The target is a bacterial phage protein, or possibly one domain of it. The site in question is a largely helical surface that mixes nonpolar side chains with polar and charged ones. The binder is an antibody Fv, made of heavy-chain (HC) and light-chain (LC) variable domains.

Target sequence: MSVESNTMIEELGDKGHWLRKFRKAKNLNTLQLMVSNAIDKYHKTPAIAAAIYLAECQREREMEQGRYLDR

Starting design: VH: QVQLVQSGAEVKKPGASVKVSCKASGYTSDFYLIHWVRQAPGQGLEWMGRIFIPEGYTKYAPRLQDRVTMTRDTSTSTVYMELSSLRSEDTAVYYCARTPIYPTPGEDYEDYWGQGTTVTVSS VL: DVVMTQSPLSLPVTLGQPASISCKSSQSLSKKLGYKGLNWFQQRPGQSPRRLIYKLSNRDSGVPDRFSGSGSGTDFTLKISRVEAEDVGVYYCMQSVGMLPTFGQGTRLEIK

Modelled complex:
């Protein structure tokens, strides 16, 4: 793994990174598409896949409540 | 061998609650999401909800959300589905299913389904 | 909610012959979401369901290549090129691109 790949895992393994992207989704259908595309790309990297799903879970709760949440 | 082993059959009266367990054995490293799906006699499959194991976050089918609760115990690799205020139309086989979080082409990604738990609601 | 409608509901087939199962969605799955949430499941008699096809056309591990999925828009098809005895069971399409994952009502495949 290169230094760039290691830095990529640190950034992409962060729930906050994915949550910021998913907050651009206007509805659940768009969110599901964004999550599916992200998982397609990073499914081989467990830390990144977990961060993606954690962000999806939070974003779904945010959409249900109509506001951003801290966690 | 990965297995999802569910608790045994239940007979309940209307108005009661039922709690079904689903325990993962043999393989736990990809245990992130568990779905619950039920099947009434002679009918098709109905998605009930899912639980994201690491955080305990749940999403329920809107038709059931007031009556269903899903929880997990990560120390025993077990999830639970509880359905309250039972009615005769809740008579069904209840399945848990695990979806692998890391699909990789050429690898074995089988869905894993529990054996099903029959819940009979009768007066 | 996205309603998934299967046809036929009962499908008797001679061994070795092809079979085709249709699934129609009440809303187009192609526009903003793509086909990533279109799946097919098989339930053999007395068994739990298992996933056969995910993302419209990808076979799950261990699924024979005689099974194929296709479609676009609102119309999706599961094909079995040569039906074998082990294929007896009920087949369900499922969508997971909406707020509520939903299954079709099932197609019972039987050998004549």
């Amino acid at each position: 793994m290169s230094v760039e790949s290691n830095t990529m895992i640190e950034e992409l393994g962060d729930k906050g990174h994915w949550l910021r992207k998913f907050r651009k989704a206007k509805n659940l259908n768009t969110l599901q598409l964004m999550v599916s595309n992200a998982i397609d790309k990073y499914h081989k990297t467990p830390a990144i896949a977990a961060a993606i799903y954690l962000a999806e879970c939070q974003r779904e709760r945010e959409m249900e409540q109509g506001r951003y949440l801290d966690r | 061998q990965v297995q999802l082993v569910q608790s045994g059959a239940e007979v309940k009266k209307p108005g009661a609650s039922v709690k079904v367990s689903c325990k993962a054995s043999g393989y736990t490293s990809d245990f992130y999401l568990i779905h619950w799906v039920r099947q009434a006699p002679g009918q098709g499959l109905e998605w009930m909800g899912r639980i994201f194991i690491p955080e305990g976050y749940t999403k329920y089918a809107p038709r059931l959300q007031d009556r269903v609760t899903m929880t997990r115990d990560t120390s025993t690799s077990t999830v639970y589905m509880e359905l309250s205020s039972l009615r005769s139309e809740d008579t069904a086989v209840y399945y848990c299913a695990r979806t692998p979080i890391y699909p990789t082409p050429g690898e074995d990604y089988e869905d894993y389904w529990g054996q099903g738990t029959t819940v009979t609601v009768s007066s | 909610d996205v309603v998934m409608t299967q046809s036929p509901l009962s499908l008797p087939v001679t061994l070795g012959q092809p079979a085709s199962i249709s699934c129609k969605s009440s809303q187009s799955l192609s526009k903003k979401l793509g086909y990533k949430g279109l799946n097919w499941f098989q339930q053999r008699p007395g068994q739990s369901p298992r996933r056969l096809i995910y993302k419209l056309s990808n076979r799950d591990s261990g699924v024979p290549d005689r099974f194929s999925g296709s479609g676009s828009g609102t119309d999706f098809t599961l094909k079995i090129s040569r039906v074998e005895a082990e294929d007896v069971g009920v087949y369900y399409c499922m969508q997971s691109v909406g707020m509520l994952p939903t299954f079709g009502q099932g197609t019972r495949l039987e050998i004549k």

All structures and effects on binding described here are computational predictions, not measurements. Residues are numbered sequentially along each chain shown, with no antibody numbering scheme. Binder residues carry the prefix HC or LC, and those without it belong to the target.

Round 1 changes HC Y57->E, in CDR-H2. The variant shows greatly improved predicted binding over the starting design. With tyrosine here, the antibody cannot be placed on the target with any confidence. With glutamate it takes up a defined position, in which HC E57 lies against target L54 and C57 and forms a salt bridge with R61. Glutamate plausibly suits this spot because its methylene groups can rest on nonpolar surface while its carboxylate meets the arginine. The change is kept, and this variant becomes the current lead.

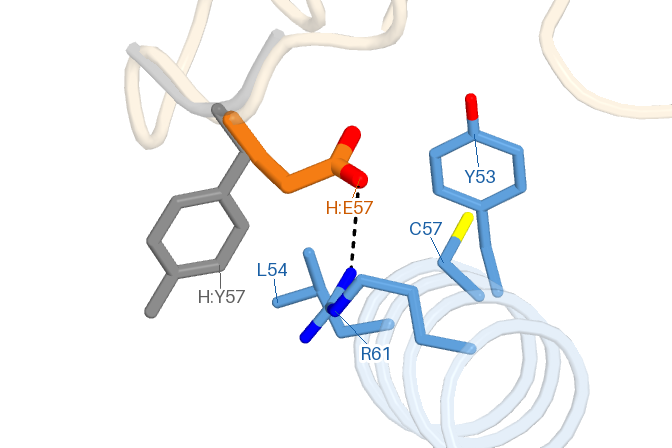
HC Y57->E near target Y53, L54, C57 and R61, with the old binder laid onto the new pose, the old side chain in gray, the new one in orange and target residues in blue. The close-ups each come from a single predicted structure, whose polar contacts are dashed; some don't hold up in repeat predictions, and the text doesn't count them.

Round 2 places HC I101->L in CDR-H3, and predicted affinity decreases relative to the current lead. Isoleucine sits against target A49 and Y53, whereas leucine keeps Y53 and trades A49 for A50. The two side chains are equal in size and differ in where they branch, so local fit may be at issue, though so small a shift in contacts does not clearly explain the loss. Isoleucine stays.

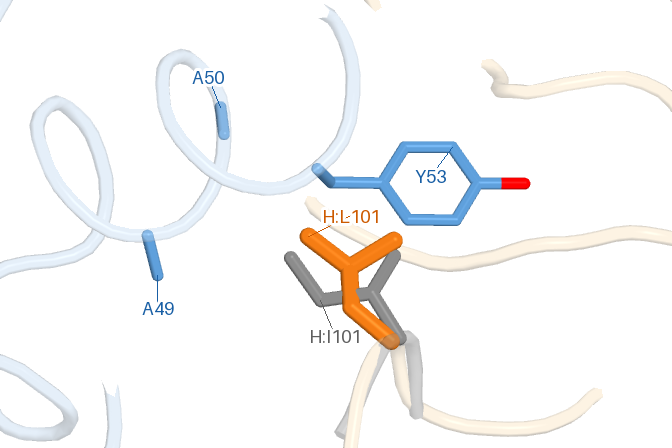
HC I101->L beside target A49, A50 and Y53.

Round 3 combines HC F31->N, HC F52->L, HC Y102->D and HC P105->L. The computed effect on binding is a large decrease. In the current lead, HC F31 of CDR-H1 covers target P46 and A50, HC F52 of CDR-H2 covers A50, Y53 and L54, and HC P105 of CDR-H3 grazes H43. HC Y102, also in CDR-H3, nestles among V35, I39, I52 and Y53 and hydrogen-bonds to E56 and the backbone of Y53. The variant has no reliable placement. Stripping three aromatic rings from a mostly nonpolar surface is a likely cause, but the blame cannot be divided among the changes, and none is kept.

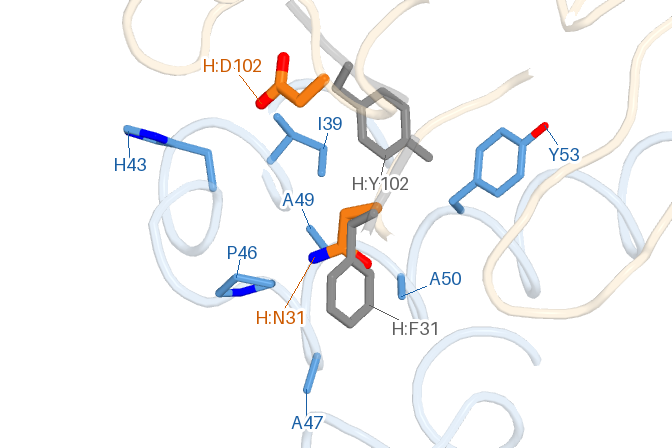
HC Y102->D and HC F31->N, with the variant laid onto the earlier design's pose, near target I39, P46, A50 and Y53.

Round 4 brings HC F31->M, HC Y102->W, HC E107->S and LC K36->N. With these, the modelled complex seems more loosely bound. HC M31 touches A49 and A50 in place of P46 and A50. HC W102 reaches I39, A49 and Y53, but gives up V35, I52 and the tyrosine's hydrogen bonds, and its neighbour HC I101 loses A49. HC S107 drops a faint contact with H43, while LC N36, in CDR-L1, lacks the lysine's salt bridges to E56 and E60. Lost polar pairing and altered packing may both contribute. The current lead stands.

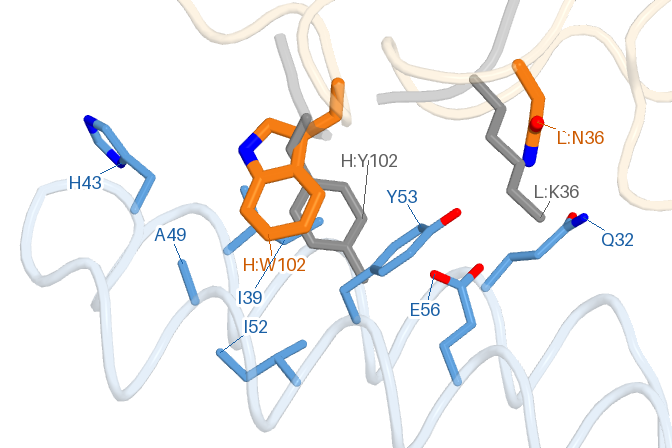
HC Y102->W and LC K36->N among target Q32, I39, A49, I52, Y53 and E56.

In round 5, the variant with HC F52->Y, HC Y102->S, LC Y35->Q and LC M99->G shows greatly reduced predicted binding. HC Y52 holds L54 but no longer A50 or Y53, and the small HC S102 touches only Y53. In the current lead, LC Y35 of CDR-L1 lies against Q32, V35, S36 and E56 and hydrogen-bonds to E56; glutamine makes no lasting contact. LC M99 of CDR-L3 stretches across L28, E60 and E64, whereas glycine only brushes E60. The antibody also shifts, so that HC E57 leaves L54 and LC V97 loses its backbone hydrogen bond to Q32. Thinning the packing of both chains at once probably unseats it. The changes are discarded.

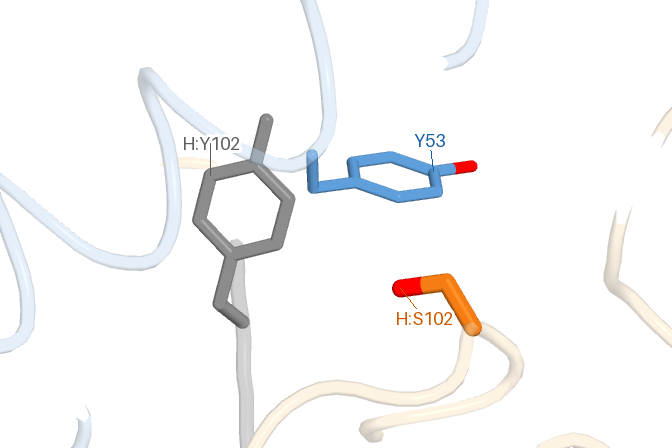
HC Y102->S beside target Y53, with the old binder laid onto the new pose.

Round 6 puts HC K59->N, HC Y102->V, HC T104->Y and LC M99->W on the binder, and predicted affinity falls far below that of the current lead. HC K59 in CDR-H2 forms a salt bridge with E64, but asparagine merely skims C57. HC V102 contacts H43 and none of the tyrosine's partners. LC W99 loses L28 and hardly reaches E60 or E64. HC Y104 keeps the threonine's contact with H43 and adds packing and a hydrogen bond to D40, yet the antibody moves and HC E57 parts from C57. The new contacts apparently cannot make up for those lost, and nothing is carried forward.

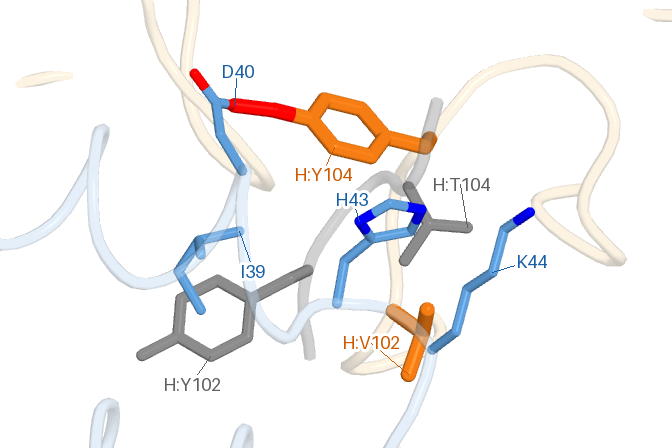
HC Y102->V and HC T104->Y near target I39, D40, H43 and K44, with the old binder laid onto the new pose.

Round 7 tests HC Y102->E alone, and the computed result is a steep drop in binding. The tyrosine packs and hydrogen-bonds in a defined pocket, while the glutamate variant has no dependable binding position. A carboxylate is presumably costly to bury among V35, I39 and I52, and would be repelled by E56. This single change shows how heavily the predicted complex depends on HC Y102, which stays.

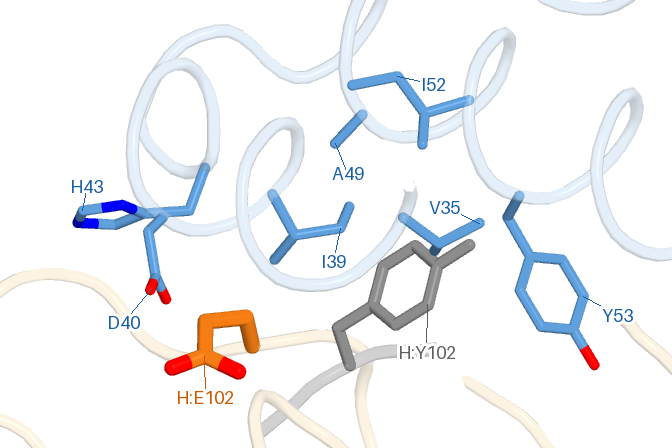
HC Y102->E among target V35, I39, H43, I52 and Y53.

Round 8 introduces HC E57->W, HC T104->Q, LC Y35->H and LC M99->H. With them, the complex is predicted to be much more loosely bound. The replaced residues supply the salt bridge to R61, a contact with H43, a hydrogen bond to E56 and packing around L28 and Q32. The variant cannot be positioned reliably, so its own contacts are unknown. Its aromatic residue at HC 57 recalls the starting design, although the other changes may share the blame. HC Y102 is still present and evidently does not suffice alone. The current lead is retained.

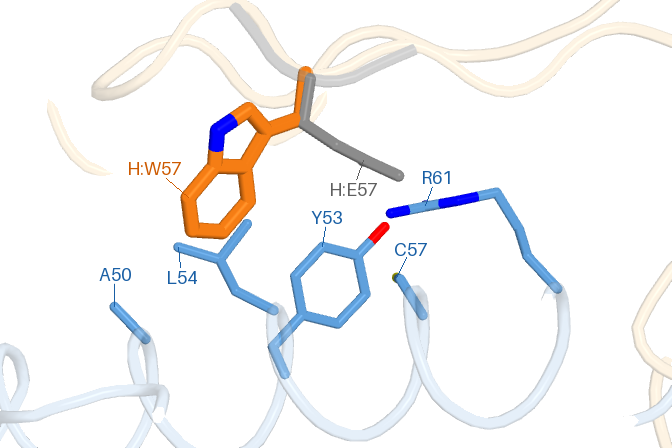
HC E57->W, with the variant laid onto the earlier design's pose, near target Y53, L54, C57 and R61.

In round 9, the LC Y35->K variant shows reduced predicted binding. The tyrosine's packing against Q32, V35, S36 and E56 and its hydrogen bond to E56 give way to a glancing contact with Q32. Elsewhere, HC K59 loses its salt bridge to E64. Lysine might seem a natural partner for E56, but no such pair forms, and a flexible chain probably covers this stretch of helix less well than a flat ring. Tyrosine is kept.

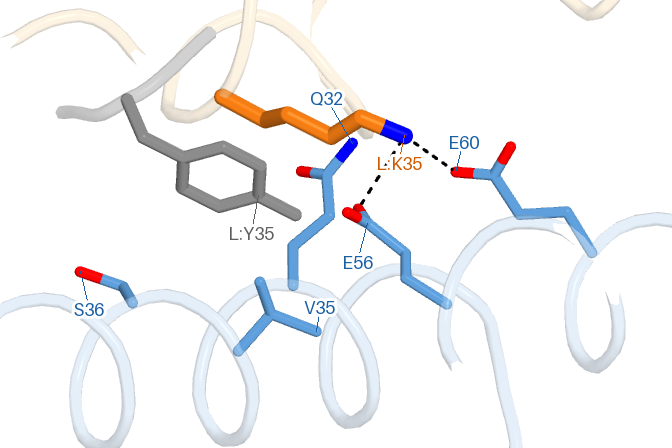
LC Y35->K near target Q32, V35, S36, E56 and E60.

Round 10 makes the change HC Y102->R, and expected affinity decreases sharply relative to the current lead. Arginine forms a salt bridge with E56, but gives up the packing against V35, I39, I52 and Y53 and the hydrogen bond to the Y53 backbone. HC I101 also loses A49. Together with round 7, this suggests that a charge of either sign is a poor substitute for filling the pocket, even when it finds a partner. The change is dropped.

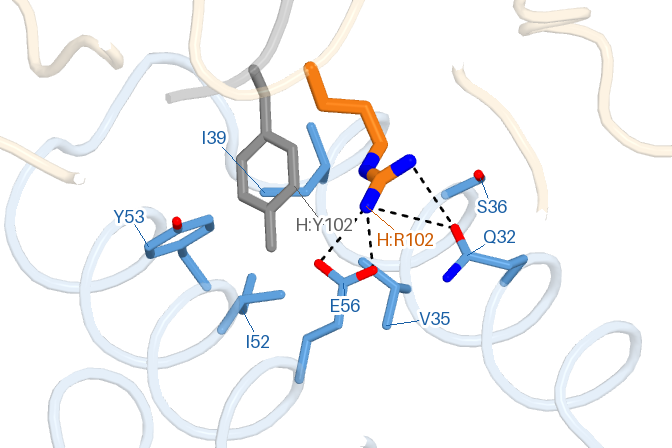
HC Y102->R among target V35, I39, I52, Y53 and E56.

Round 11 combines HC I101->F, HC Y102->F, HC E107->M and LC Y35->F. The predicted change in binding is a large decrease. No trustworthy arrangement of the complex emerges. Each tyrosine keeps its ring but loses the hydroxyl that can hydrogen-bond to E56, HC F101 adds bulk where isoleucine meets A49 and Y53, and HC M107 removes a charge near H43. Missing hydrogen bonds and crowding are both reasonable explanations, which this round cannot separate. None of the changes is adopted.

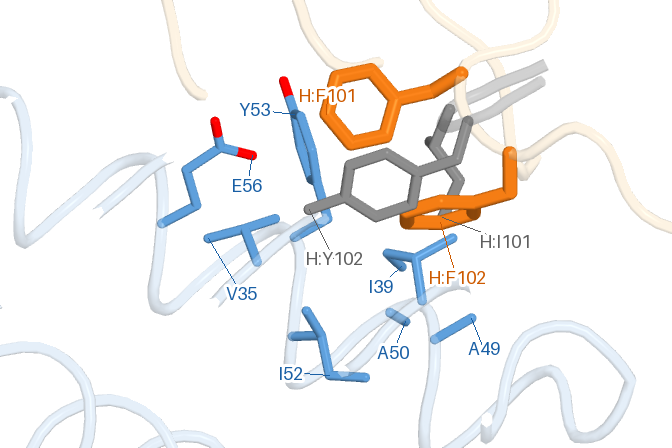
HC Y102->F and HC I101->F among target V35, I39, A49, I52, Y53 and E56.

Round 12 combines HC F31->Y, HC I101->L, HC G106->R and LC G98->R. With these, the modelled complex seems more tightly bound. HC Y31 keeps P46 and A50 and extends to A47, and HC L101 again trades A49 for A50 while holding Y53. HC R106, like the glycine before it, has no consistent contact. LC R98 lightly touches N29 as well as L28, and HC K59 loses its salt bridge to E64. Wider coverage by HC Y31 may help, and the arginines may alter loop shape or overall charge, but no change can be credited alone. Since HC L101 is unfavorable by itself in round 2, its companions seem either to outweigh it or to accommodate it. All four changes pass into the current lead.

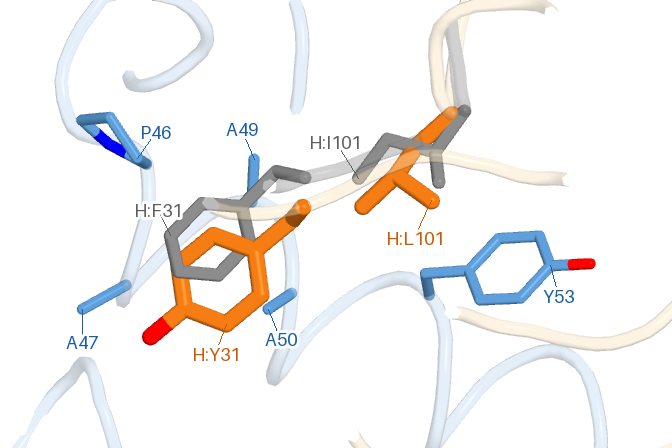
HC F31->Y and HC I101->L beside target P46, A47, A49, A50 and Y53.

In round 13, the LC L56->I variant shows essentially unchanged predicted binding. Neither side chain at this CDR-L2 position steadily engages the target, which probably explains the tolerance. HC R50 gains packing against Y53 without evident benefit. The current lead keeps its leucine.

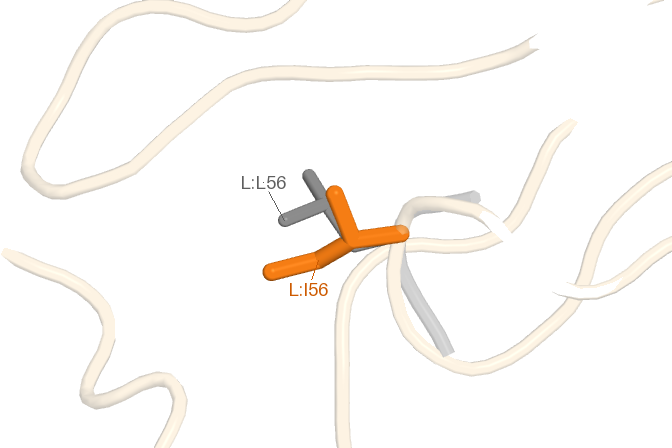
LC L56->I, with no target residue close enough to be drawn.

Round 14 places LC S30->P in CDR-L1, and predicted affinity roughly matches that of the current lead. Serine makes no persistent contact, and proline only just reaches N29. HC R50 again settles against Y53. The loop appears to accept a more rigid residue at the rim of the interface without gaining from it, and the change is not kept.

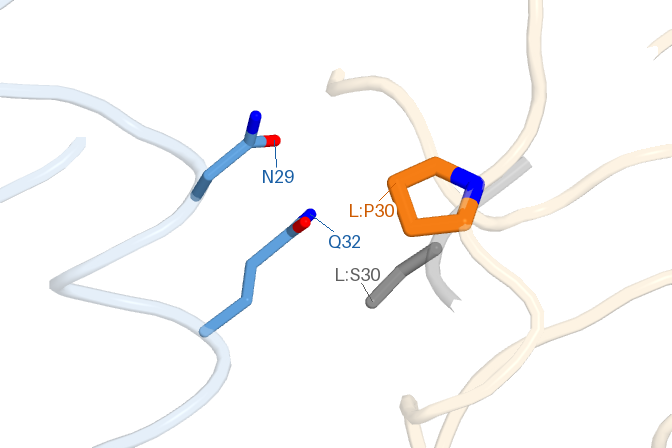
LC S30->P near target N29 and Q32.

Round 15 tests LC K36->L, and the computed effect on binding is negligible. Although this lysine pairs with E56 and E60 in the earlier lead, it has no stable contact in the present one, so there is presumably little to lose. Leucine grazes S36, and HC R50 once more picks up packing against Y53. The current lead stays as it is.

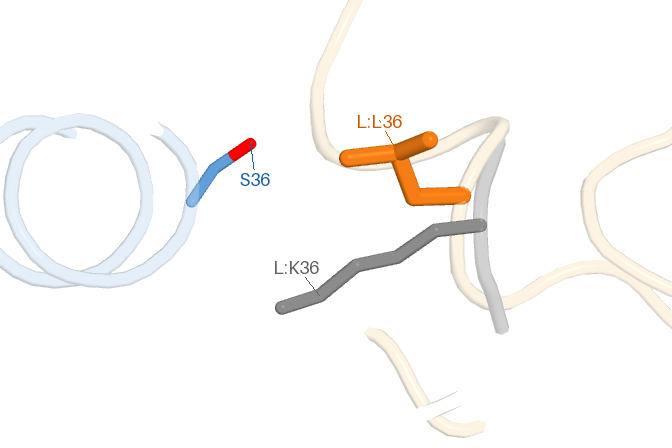
LC K36->L beside target S36.

The best design overall is that of round 12, which carries HC F31->Y, HC Y57->E, HC I101->L, HC G106->R and LC G98->R. It is predicted to bind far better than the starting design, and its interface is modelled with moderate confidence.

Final design: VH: QVQLVQSGAEVKKPGASVKVSCKASGYTSDYYLIHWVRQAPGQGLEWMGRIFIPEGETKYAPRLQDRVTMTRDTSTSTVYMELSSLRSEDTAVYYCARTPLYPTPREDYEDYWGQGTTVTVSS VL: DVVMTQSPLSLPVTLGQPASISCKSSQSLSKKLGYKGLNWFQQRPGQSPRRLIYKLSNRDSGVPDRFSGSGSGTDFTLKISRVEAEDVGVYYCMQSVRMLPTFGQGTRLEIK

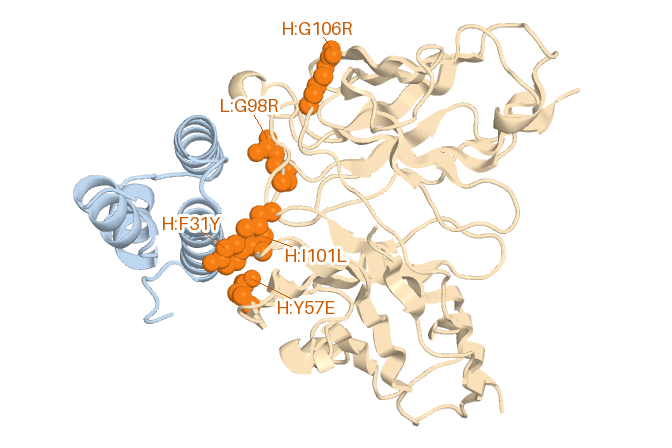
The whole final complex, with the target in pale blue, the binder in pale orange and the side chains that differ from the start as orange spheres.

Against this target, the predictions favor a tyrosine at HC 102, its ring set among V35, I39, I52 and Y53, with hydrogen bonds to E56 and the Y53 backbone. They also favor glutamate at HC 57, facing R61, which is the only change to improve predicted binding on its own. Aromatic and aliphatic side chains cover the helix from P46 to L54: HC Y31, HC L33, HC F52 and HC L101. Polar contacts complete the heavy chain's share, with HC R50 hydrogen-bonded to Y53 and HC K59 now paired with E60. On the light chain, LC M99 spans L28, E60 and E64, and the backbone of LC V97 hydrogen-bonds to Q32. Tyrosine is preferred to lysine at LC 35 in the earlier lead, although it is not among the final design's main contacts.

The predictions most clearly disfavor a charge at HC 102, and every combination that replaces this tyrosine also fares worse, even with another aromatic residue. Sets of changes that strip rings from the nonpolar surface or remove the partner of R61 are likewise best avoided. The changes tried at LC 30, LC 36 and LC 56, where the final design has no steady contact, make little predicted difference.